Biochemist: How does a nanobody grip a surface where greasy side chains lie among charges and the polar backbone of a strand? That is the problem on this acylphosphatase from Fundicoccus ignavus.

The target: METYQIIVKGRVQGVGYRAHIYQNASQKDLHGNVRNLSDGSVQIILQGTEEDLKKMLQIVHKKAHPFMNAQHVDTKTIPSVKEYNDFSIIY

The starting nanobody: QVQLVEYGGGSVQAGGYLRLSCVASGSISRIFEIGWYRQAPGKERELVASINIVDIPNYADSVKGRFTISRDNAKNTVYLQMNSLKPEDTAVYYCAARLFRNLNQEYWGQGTQVTVSS

Co-folded model of the target and the binder:
Amino acid sequence: METYQIIVKGRVQGVGYRAHIYQNASQKDLHGNVRNLSDGSVQIILQGTEEDLKKMLQIVHKKAHPFMNAQHVDTKTIPSVKEYNDFSIIY
Amino acid sequence: QVQLVEYGGGSVQAGGYLRLSCVASGSISRIFEIGWYRQAPGKERELVASINIVDIPNYADSVKGRFTISRDNAKNTVYLQMNSLKPEDTAVYYCAARLFRNLNQEYWGQGTQVTVSS
């Protein structure tokens, strides 16, 4: 069980991307959150297994609409400082 | 715990092609991302191409359309097909991998020289 930070750059703000991530992550019982960052990127926090990370990356790269595009995706392991029991959008 | 060995480097004339391979051994079932970096004399090491666990490639702008990354899981091998080579592609090419257990740690091969003459 690890905590991952995924930073997504591209056309990912103002195009429904957080809602896309939230809906798919909730449907697959993934735990963490998603938020917009001030530099135009989207941050995803995911706590789970290697299989959960694979599922999230498939969601991250999926194009739900023509104007939604994940161009650069950076994934890192971060310290597990708290437990996540659902998936939420942080505004 | 992971060993990476590069093959296929050499000298070619501009416009030519080379195919690099990277053979992985050790605890390879846990590879999250694997790819190629290069370093020319006096320059910083830069990403050339990588492929992640969900088979999404990432290419440097300078090689898009000319280079192709692929992998053969049965042979634990990652390939870089380099077409339309230019003198600017001259560098030592390194295979590098990140594992699931610590995505903040990279493992590196020893590198293979690619030289493109005009």
């Amino acid at each position: 069980m690890e905590t991952y930070q995924i930073i997504v750059k591209g056309r990912v703000q103002g195009v429904g991307y957080r809602a896309h991530i939230y809906q798919n992550a909730s449907q697959k019982d993934l735990h963490g959150n998603v938020r917009n960052l001030s530099d135009g990127s989207v941050q995803i926090i995911l706590q789970g297994t290697e299989e959960d990370l694979k599922k999230m990356l498939q969601i991250v790269h999926k194009k739900a609409h023509p104007f939604m595009n994940a161009q650069h995706v950076d994934t890192k392991t971060i310290p597990s400082v708290k437990e996540y029991n659902d998936f939420s959008i942080i505004y | 715990q992971v060993q990476l060995v590069e093959y296929g480097g050499g000298s070619v004339q501009a416009g030519g092609y080379l195919r690099l391979s990277c053979v992985a051994s050790g605890s390879i079932s846990r590879i999250f991302e694997i790819g190629w970096y290069r370093q020319a004399p006096g320059k910083e090491r830069e990403l050339v191409a990588s492929i992640n666990i969900v088979d999404i490639p990432n290419y440097a702008d300078s090689v898009k359309g000319r280079f192709t990354i692929s992998r053969d899981n049965a042979k634990n091998t990652v390939y870089l097909q380099m077409n339309s080579l230019k003198p600017e592609d001259t560098a030592v090419y390194y295979c590098a991998a990140r594992l699931f257990r610590n995505l903040n740690q990279e493992y590196w091969g020893q590198g293979t020289q690619v030289t493109v003459s005009s």

Structural biologist: The site spans a helix, with target Leu53 and Leu57 among Glu50, Lys54, Gln58 and His61, and strands carrying Tyr4 and Val73 through Thr77. Numbering is sequential along each chain, not by an antibody scheme. All structures and binding effects here are computed, not measured.

Biochemist: What do isoleucine 53 to valine and asparagine 58 to lysine do in the binder's CDR2? The old residues only graze target Leu57 and His72, respectively.

Structural biologist: Predicted binding is improved, and both are kept. Val53 and binder Phe100 now rest against target Lys54, while Lys58 still only grazes His72. The loop may sit more snugly, but neither mutation can take sole credit.

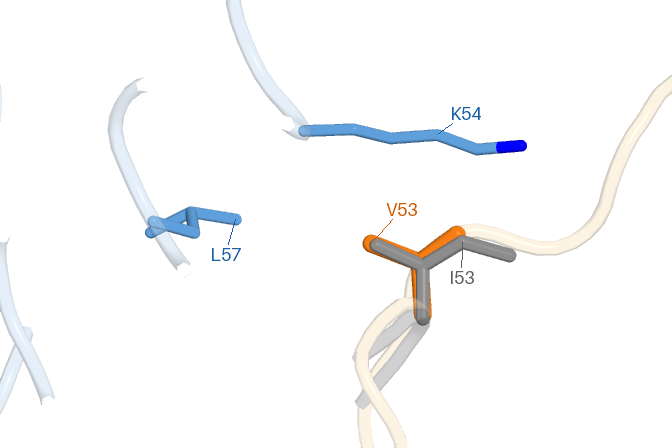
Isoleucine 53 to valine near target Lys54 and Leu57, with the old side chain gray, the new orange and the target blue. These views use one predicted model apiece and draw its polar contacts as dashes; a bond that most other predictions lack is treated as absent in the text.

Biochemist: And isoleucine 56 to leucine with phenylalanine 100 to histidine? Ile56 lies against target His61, and Phe100, in CDR3, against Glu50, Leu53 and Lys54.

Structural biologist: This mutant scores far below the best design so far, with no reliable binding mode. Polar histidine may cover target Leu53 poorly, though leucine's different branching could also matter.

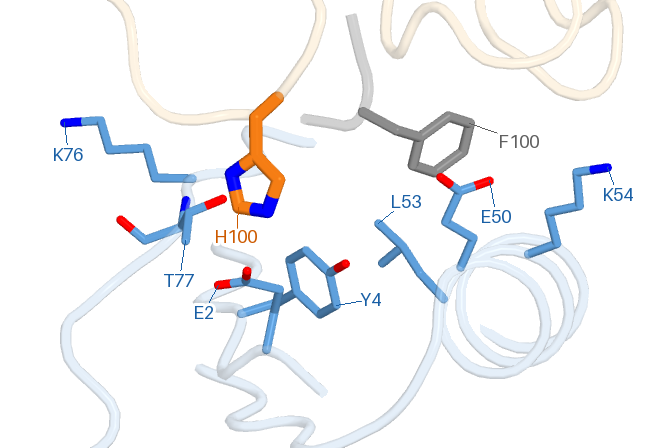
Phenylalanine 100 to histidine, overlaid on the earlier pose, near target Glu50, Leu53 and Lys54.

Biochemist: What about arginine 30 to serine, in CDR1, with valine 54 to glycine? Arg30 forms a salt bridge with target Glu50, and Val54 nestles against Leu57, Lys54 and Gln58.

Structural biologist: Predicted binding is greatly reduced. Ser30 hardly reaches Glu50 and Gly54 holds no lasting contact, so losing both a charge pair and nonpolar packing probably explains it.

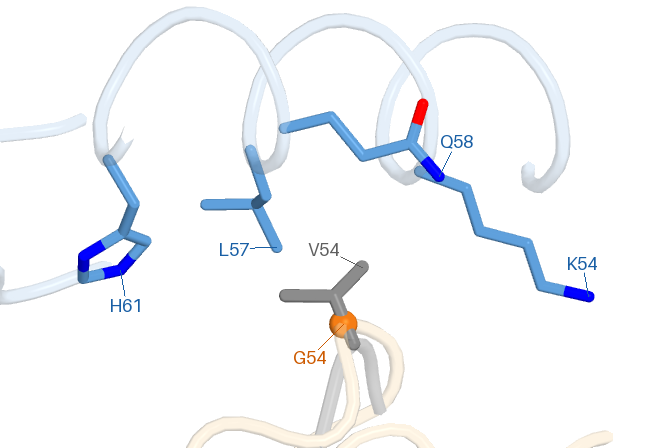
Valine 54 to glycine beside target Lys54, Leu57, Gln58 and His61.

Biochemist: Suppose we take phenylalanine 32 to tryptophan and leucine 103 to phenylalanine. Phe32 covers target Leu53, Leu57 and Thr75, while Leu103 meets Tyr4 and Lys76.

Structural biologist: The mutant is predicted to bind much worse, and its placement is uncertain. Both side chains stay hydrophobic but grow, so either may overfill its space.

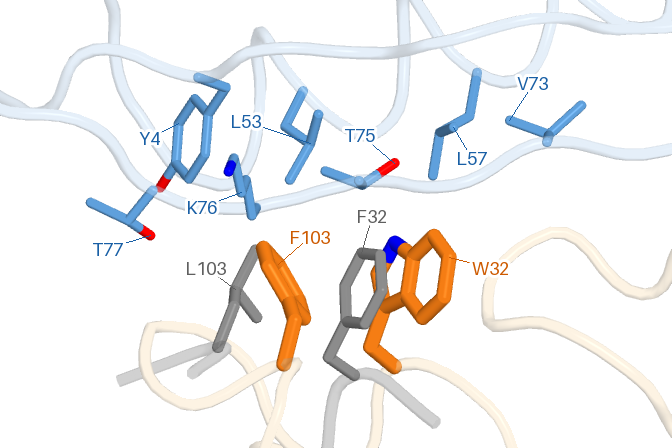
Leucine 103 to phenylalanine and phenylalanine 32 to tryptophan, with target Tyr4, Leu53, Leu57, Thr75 and Lys76.

Biochemist: How about valine 53 to glutamate with asparagine 104 to glutamine? Val53 touches target Lys54, and Asn104 hydrogen-bonds to the backbone of Thr77.

Structural biologist: They are expected to reduce affinity sharply, and no convincing complex emerges. Glutamate might pair with lysine in principle, but burying its charge could be costly, and glutamine may overshoot the backbone.

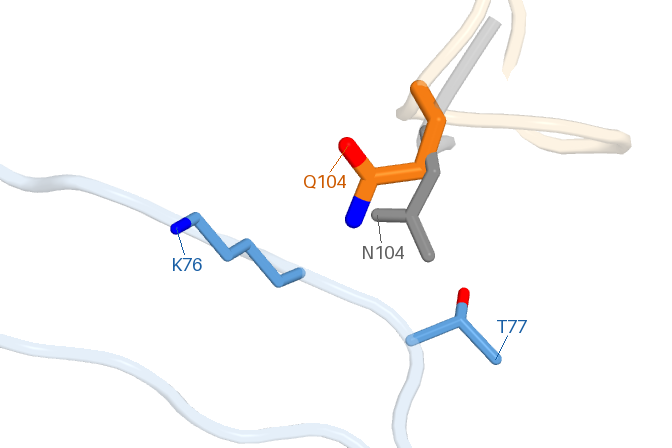
Asparagine 104 to glutamine beside target Lys76 and Thr77.

Biochemist: What does valine 54 to tryptophan do alone, at that contact with target Lys54, Leu57 and Gln58?

Structural biologist: It scores far below the best design so far. The nanobody has no dependable position, which suggests the indole is too bulky to fit against the helix.

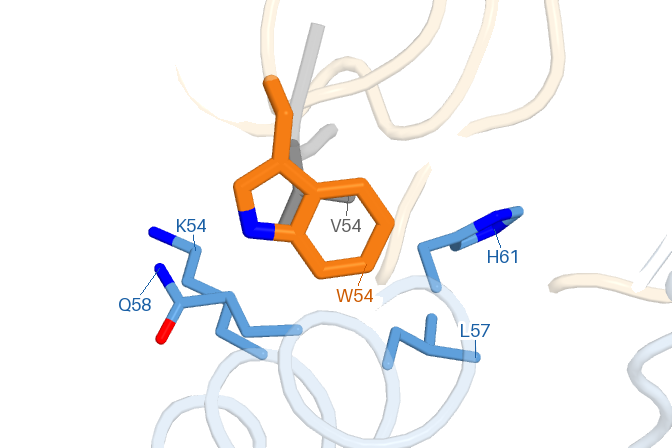
Valine 54 to tryptophan among target Lys54, Leu57, Gln58 and His61.

Biochemist: And valine 54 to glycine with asparagine 104 to leucine? These residues touch the target helix and the Thr77 backbone, respectively.

Structural biologist: Predicted binding is severely reduced, with no trustworthy arrangement. Glycine has no side chain to pack and leucine's cannot hydrogen-bond, so either could be responsible.

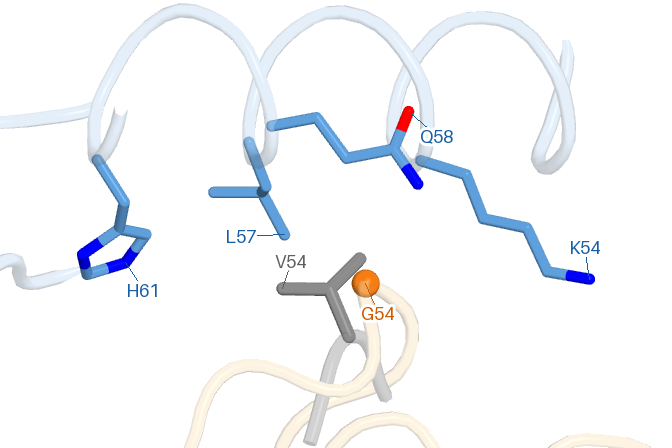
Valine 54 to glycine facing target Lys54, Leu57, Gln58 and His61.

Biochemist: What of valine 54 to isoleucine with asparagine 102 to aspartate? Val54 has those helix contacts, while Asn102 has no persistent partner.

Structural biologist: This mutant is predicted to bind better and becomes the best design so far. Ile54 keeps valine's partners, Asp102 brushes target Thr77, and binder Lys58 gains a hydrogen bond to the backbone of target Val73. An extra carbon may fill the helix contact more fully, although aspartate could contribute too.

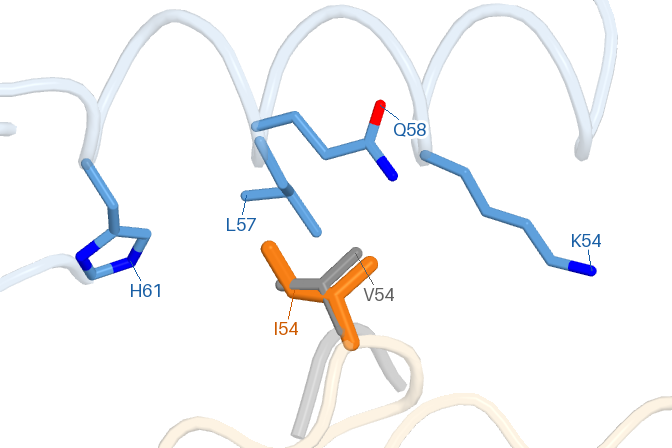
Valine 54 to isoleucine against target Lys54, Leu57, Gln58 and His61.

Biochemist: Does glutamate 106 to histidine matter? That CDR3 residue makes no regular contact with the target.

Structural biologist: It is expected to enhance affinity, so it is carried forward. His106 makes no regular contact either, and binder Phe100 loses its touch on target Lys54. The contacts do not explain the gain.

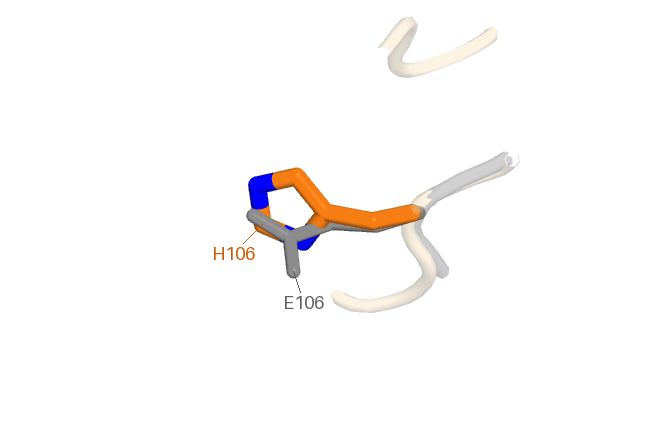
Glutamate 106 to histidine, with no target residue close enough to draw.

Biochemist: Consider lysine 58 to methionine with phenylalanine 100 to serine. Lys58 bonds to the target's Val73 backbone. Phe100 covers Glu50 and Leu53, and its backbone hydrogen-bonds to Tyr4.

Structural biologist: The pair scores far below the best design so far. Met58 leans on target His72 instead, and Ser100 hydrogen-bonds to Glu50 but leaves Leu53 and Tyr4. Binder Leu103 also loses its backbone bond to Thr77. The new contacts apparently cannot replace the old ones.

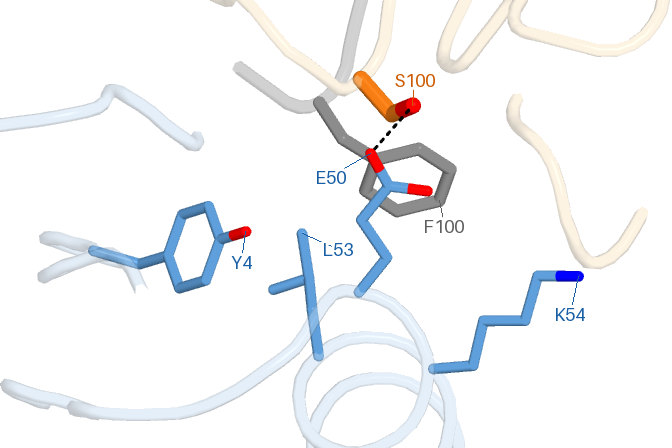
Phenylalanine 100 to serine near target Tyr4, Glu50, Leu53 and Lys54.

Biochemist: And valine 53 to glutamate with leucine 103 to tryptophan? Val53 contacts target Lys54, while Leu103 sits against Tyr4, Thr75 and Lys76 and bonds through its backbone to Thr77.

Structural biologist: Much worse binding is predicted, without a settled docking position. Tryptophan may crowd the strands, but glutamate at 53 also appears in an earlier poor mutant, so the cause is ambiguous.

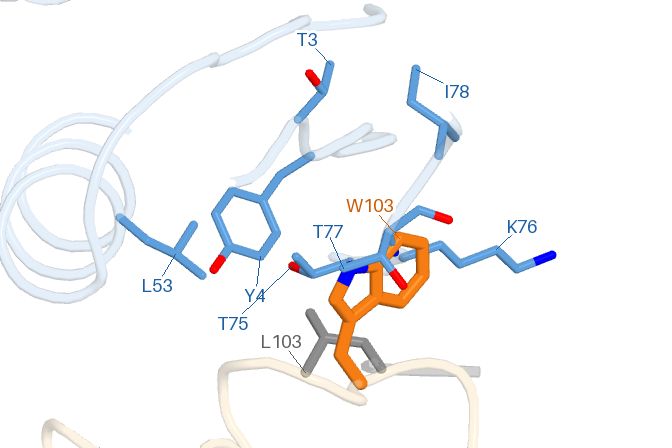
Leucine 103 to tryptophan, overlaid on the earlier pose, near target Tyr4, Thr75, Lys76 and Thr77.

Biochemist: What happens with phenylalanine 100 to valine and leucine 103 to aspartate? The originals cover target Leu53 and Tyr4, respectively, among other neighbours.

Structural biologist: Predicted binding is drastically reduced, and the orientation is unresolved. Valine has less reach and aspartate brings charge to a nonpolar contact, which probably undermines CDR3's packing.

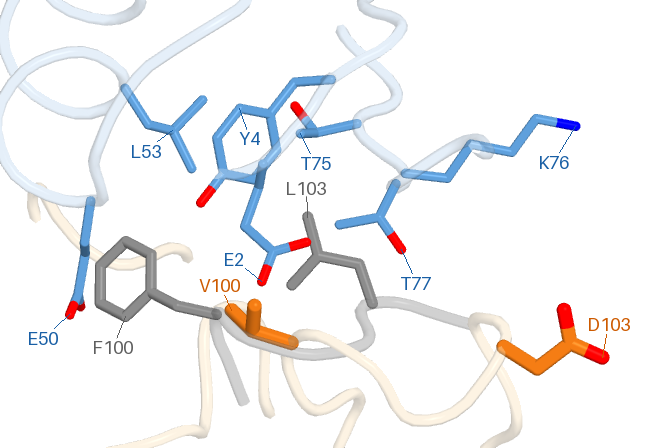
Phenylalanine 100 to valine and leucine 103 to aspartate, with target Tyr4, Glu50, Leu53 and Thr75 to Thr77.

Biochemist: Take arginine 98 to serine by itself. The arginine hydrogen-bonds to the backbone of target Thr75.

Structural biologist: That is expected to reduce affinity greatly. Ser98 loses steady contact. Binder Phe100 regains target Lys54 but drops its bond to Tyr4, and binder Arg30 stops packing against Glu50. Arginine's long reach seems to secure the strand and steady the surrounding contacts.

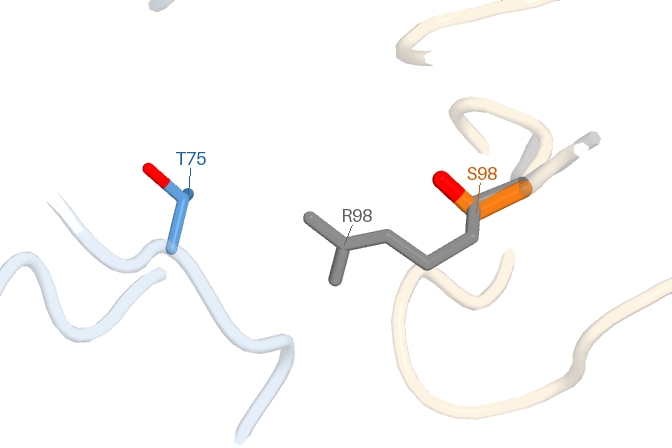
Arginine 98 to serine opposite target Thr75.

Biochemist: What about arginine 30 to tyrosine with asparagine 104 to lysine? Arg30 pairs with target Glu50, and Asn104 now bonds to both the backbone and side chain of Thr77.

Structural biologist: This mutant is predicted to bind far worse. Both replacements only skim their partners, and the bonds from binder Lys58 to Val73 and Phe100 to Tyr4 vanish. Tyrosine lacks the charge, and lysine probably cannot copy the short amide's geometry.

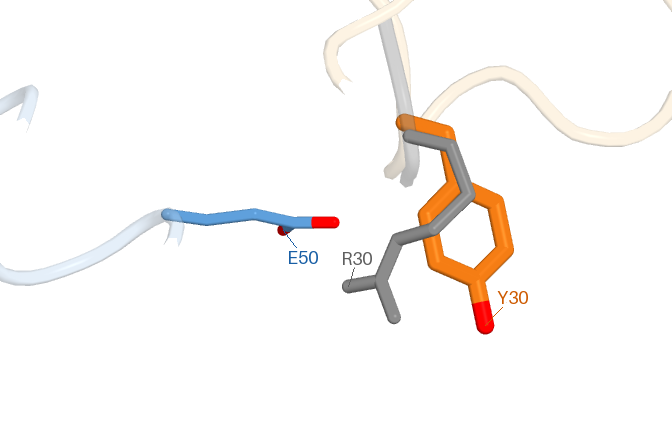
Arginine 30 to tyrosine beside target Glu50.

Biochemist: And lysine 58 to proline with phenylalanine 100 to tyrosine? Lys58 holds the target's Val73 backbone, and Phe100 touches Tyr4, Glu50 and Leu53.

Structural biologist: Together they score far below the best design so far. Tyr100 still covers Glu50 and Leu53 but loses the Tyr4 bond, Pro58 disengages, and the nanobody shifts, taking its Ile54 off target Lys54. Proline may distort CDR2, though the added hydroxyl is not cleared.

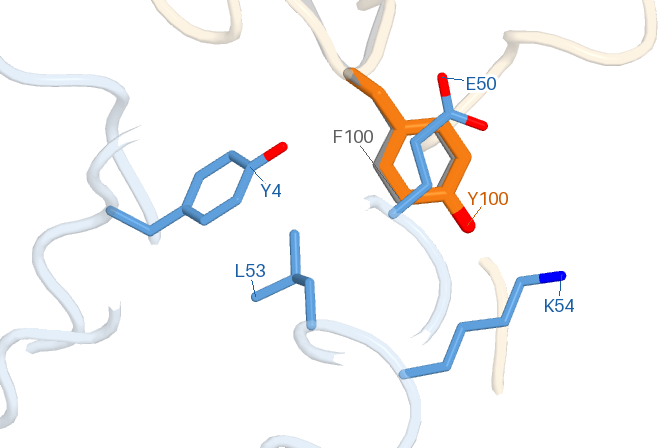
Phenylalanine 100 to tyrosine among target Tyr4, Glu50, Leu53 and Lys54.

Biochemist: How does phenylalanine 32 to glutamine fare alone? The ring lies over target Leu53, Leu57 and Thr75.

Structural biologist: Predicted binding is strongly reduced. Gln32 scarcely meets the leucines, and renewed contact between binder Phe100 and target Lys54 does not compensate. A flexible, polar amide is presumably a poor cover for this greasy patch.

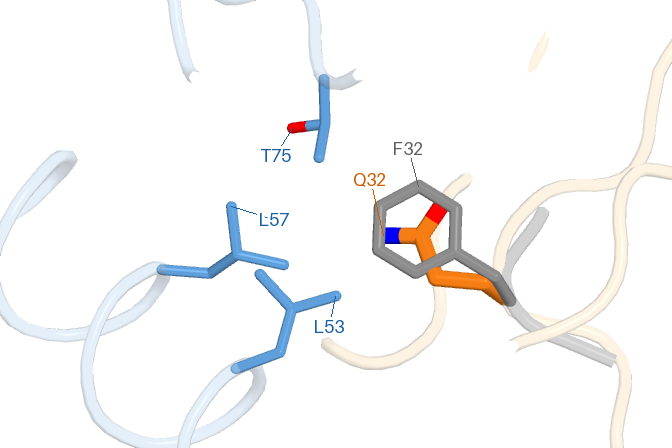
Phenylalanine 32 to glutamine over target Leu53, Leu57 and Thr75.

Biochemist: And serine 29 to threonine with aspartate 102 to glycine? Ser29 grazes target Glu50, and Asp102 now hydrogen-bonds to Thr77.

Structural biologist: The mutant is predicted to bind worse, so neither is kept. Thr29 still grazes Glu50, while Gly102 loses the bond. Binder Arg101 gains a salt bridge to target Glu2 and Phe100 touches Lys54, but the lost bond or a floppier loop may outweigh them.

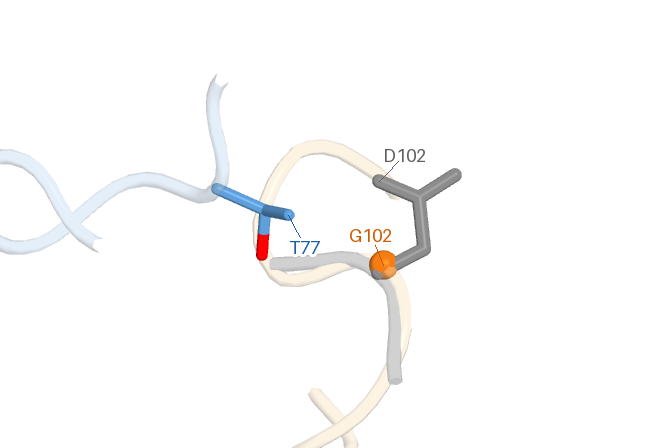
Aspartate 102 to glycine beside target Thr77.

Biochemist: Which design is best overall?

Structural biologist: The one that gains Val53, Ile54, Lys58, Asp102 and His106. It scores far above the start, with a confidently predicted interface.

Its sequence: QVQLVEYGGGSVQAGGYLRLSCVASGSISRIFEIGWYRQAPGKERELVASINVIDIPKYADSVKGRFTISRDNAKNTVYLQMNSLKPEDTAVYYCAARLFRDLNQHYWGQGTQVTVSS

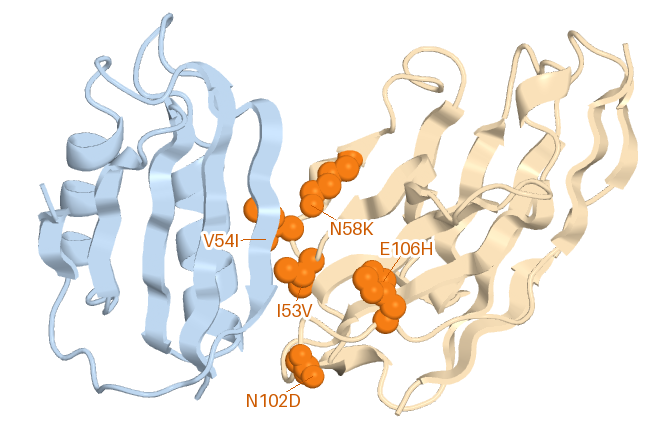
The final complex, target pale blue and binder pale orange, with side chains that differ from the start as orange spheres.

Biochemist: So what does this target want from a binder?

Structural biologist: The predictions favor fitted hydrophobic side chains: binder Phe32 and Phe100 over the helix leucines, Val53, Ile54 and Ile56 along that helix, and Leu103 against the strands. Around them, they favor Arg30 pairing with target Glu50, long hydrogen-bond donors at binder 58 and 98 reaching the backbone of Val73 and Thr75, and short polar Asp102 and Asn104 at Thr77. Histidine is preferred to glutamate at 106, for unclear reasons.

Single mutations argue most clearly against tryptophan at binder 54, glutamine at 32 and serine at 98. Paired mutations suggest, less certainly, avoiding glycine at 54, charge at 53 or 103, bigger rings at 32 or 103, and replacement of Arg30, Phe100 or Asn104.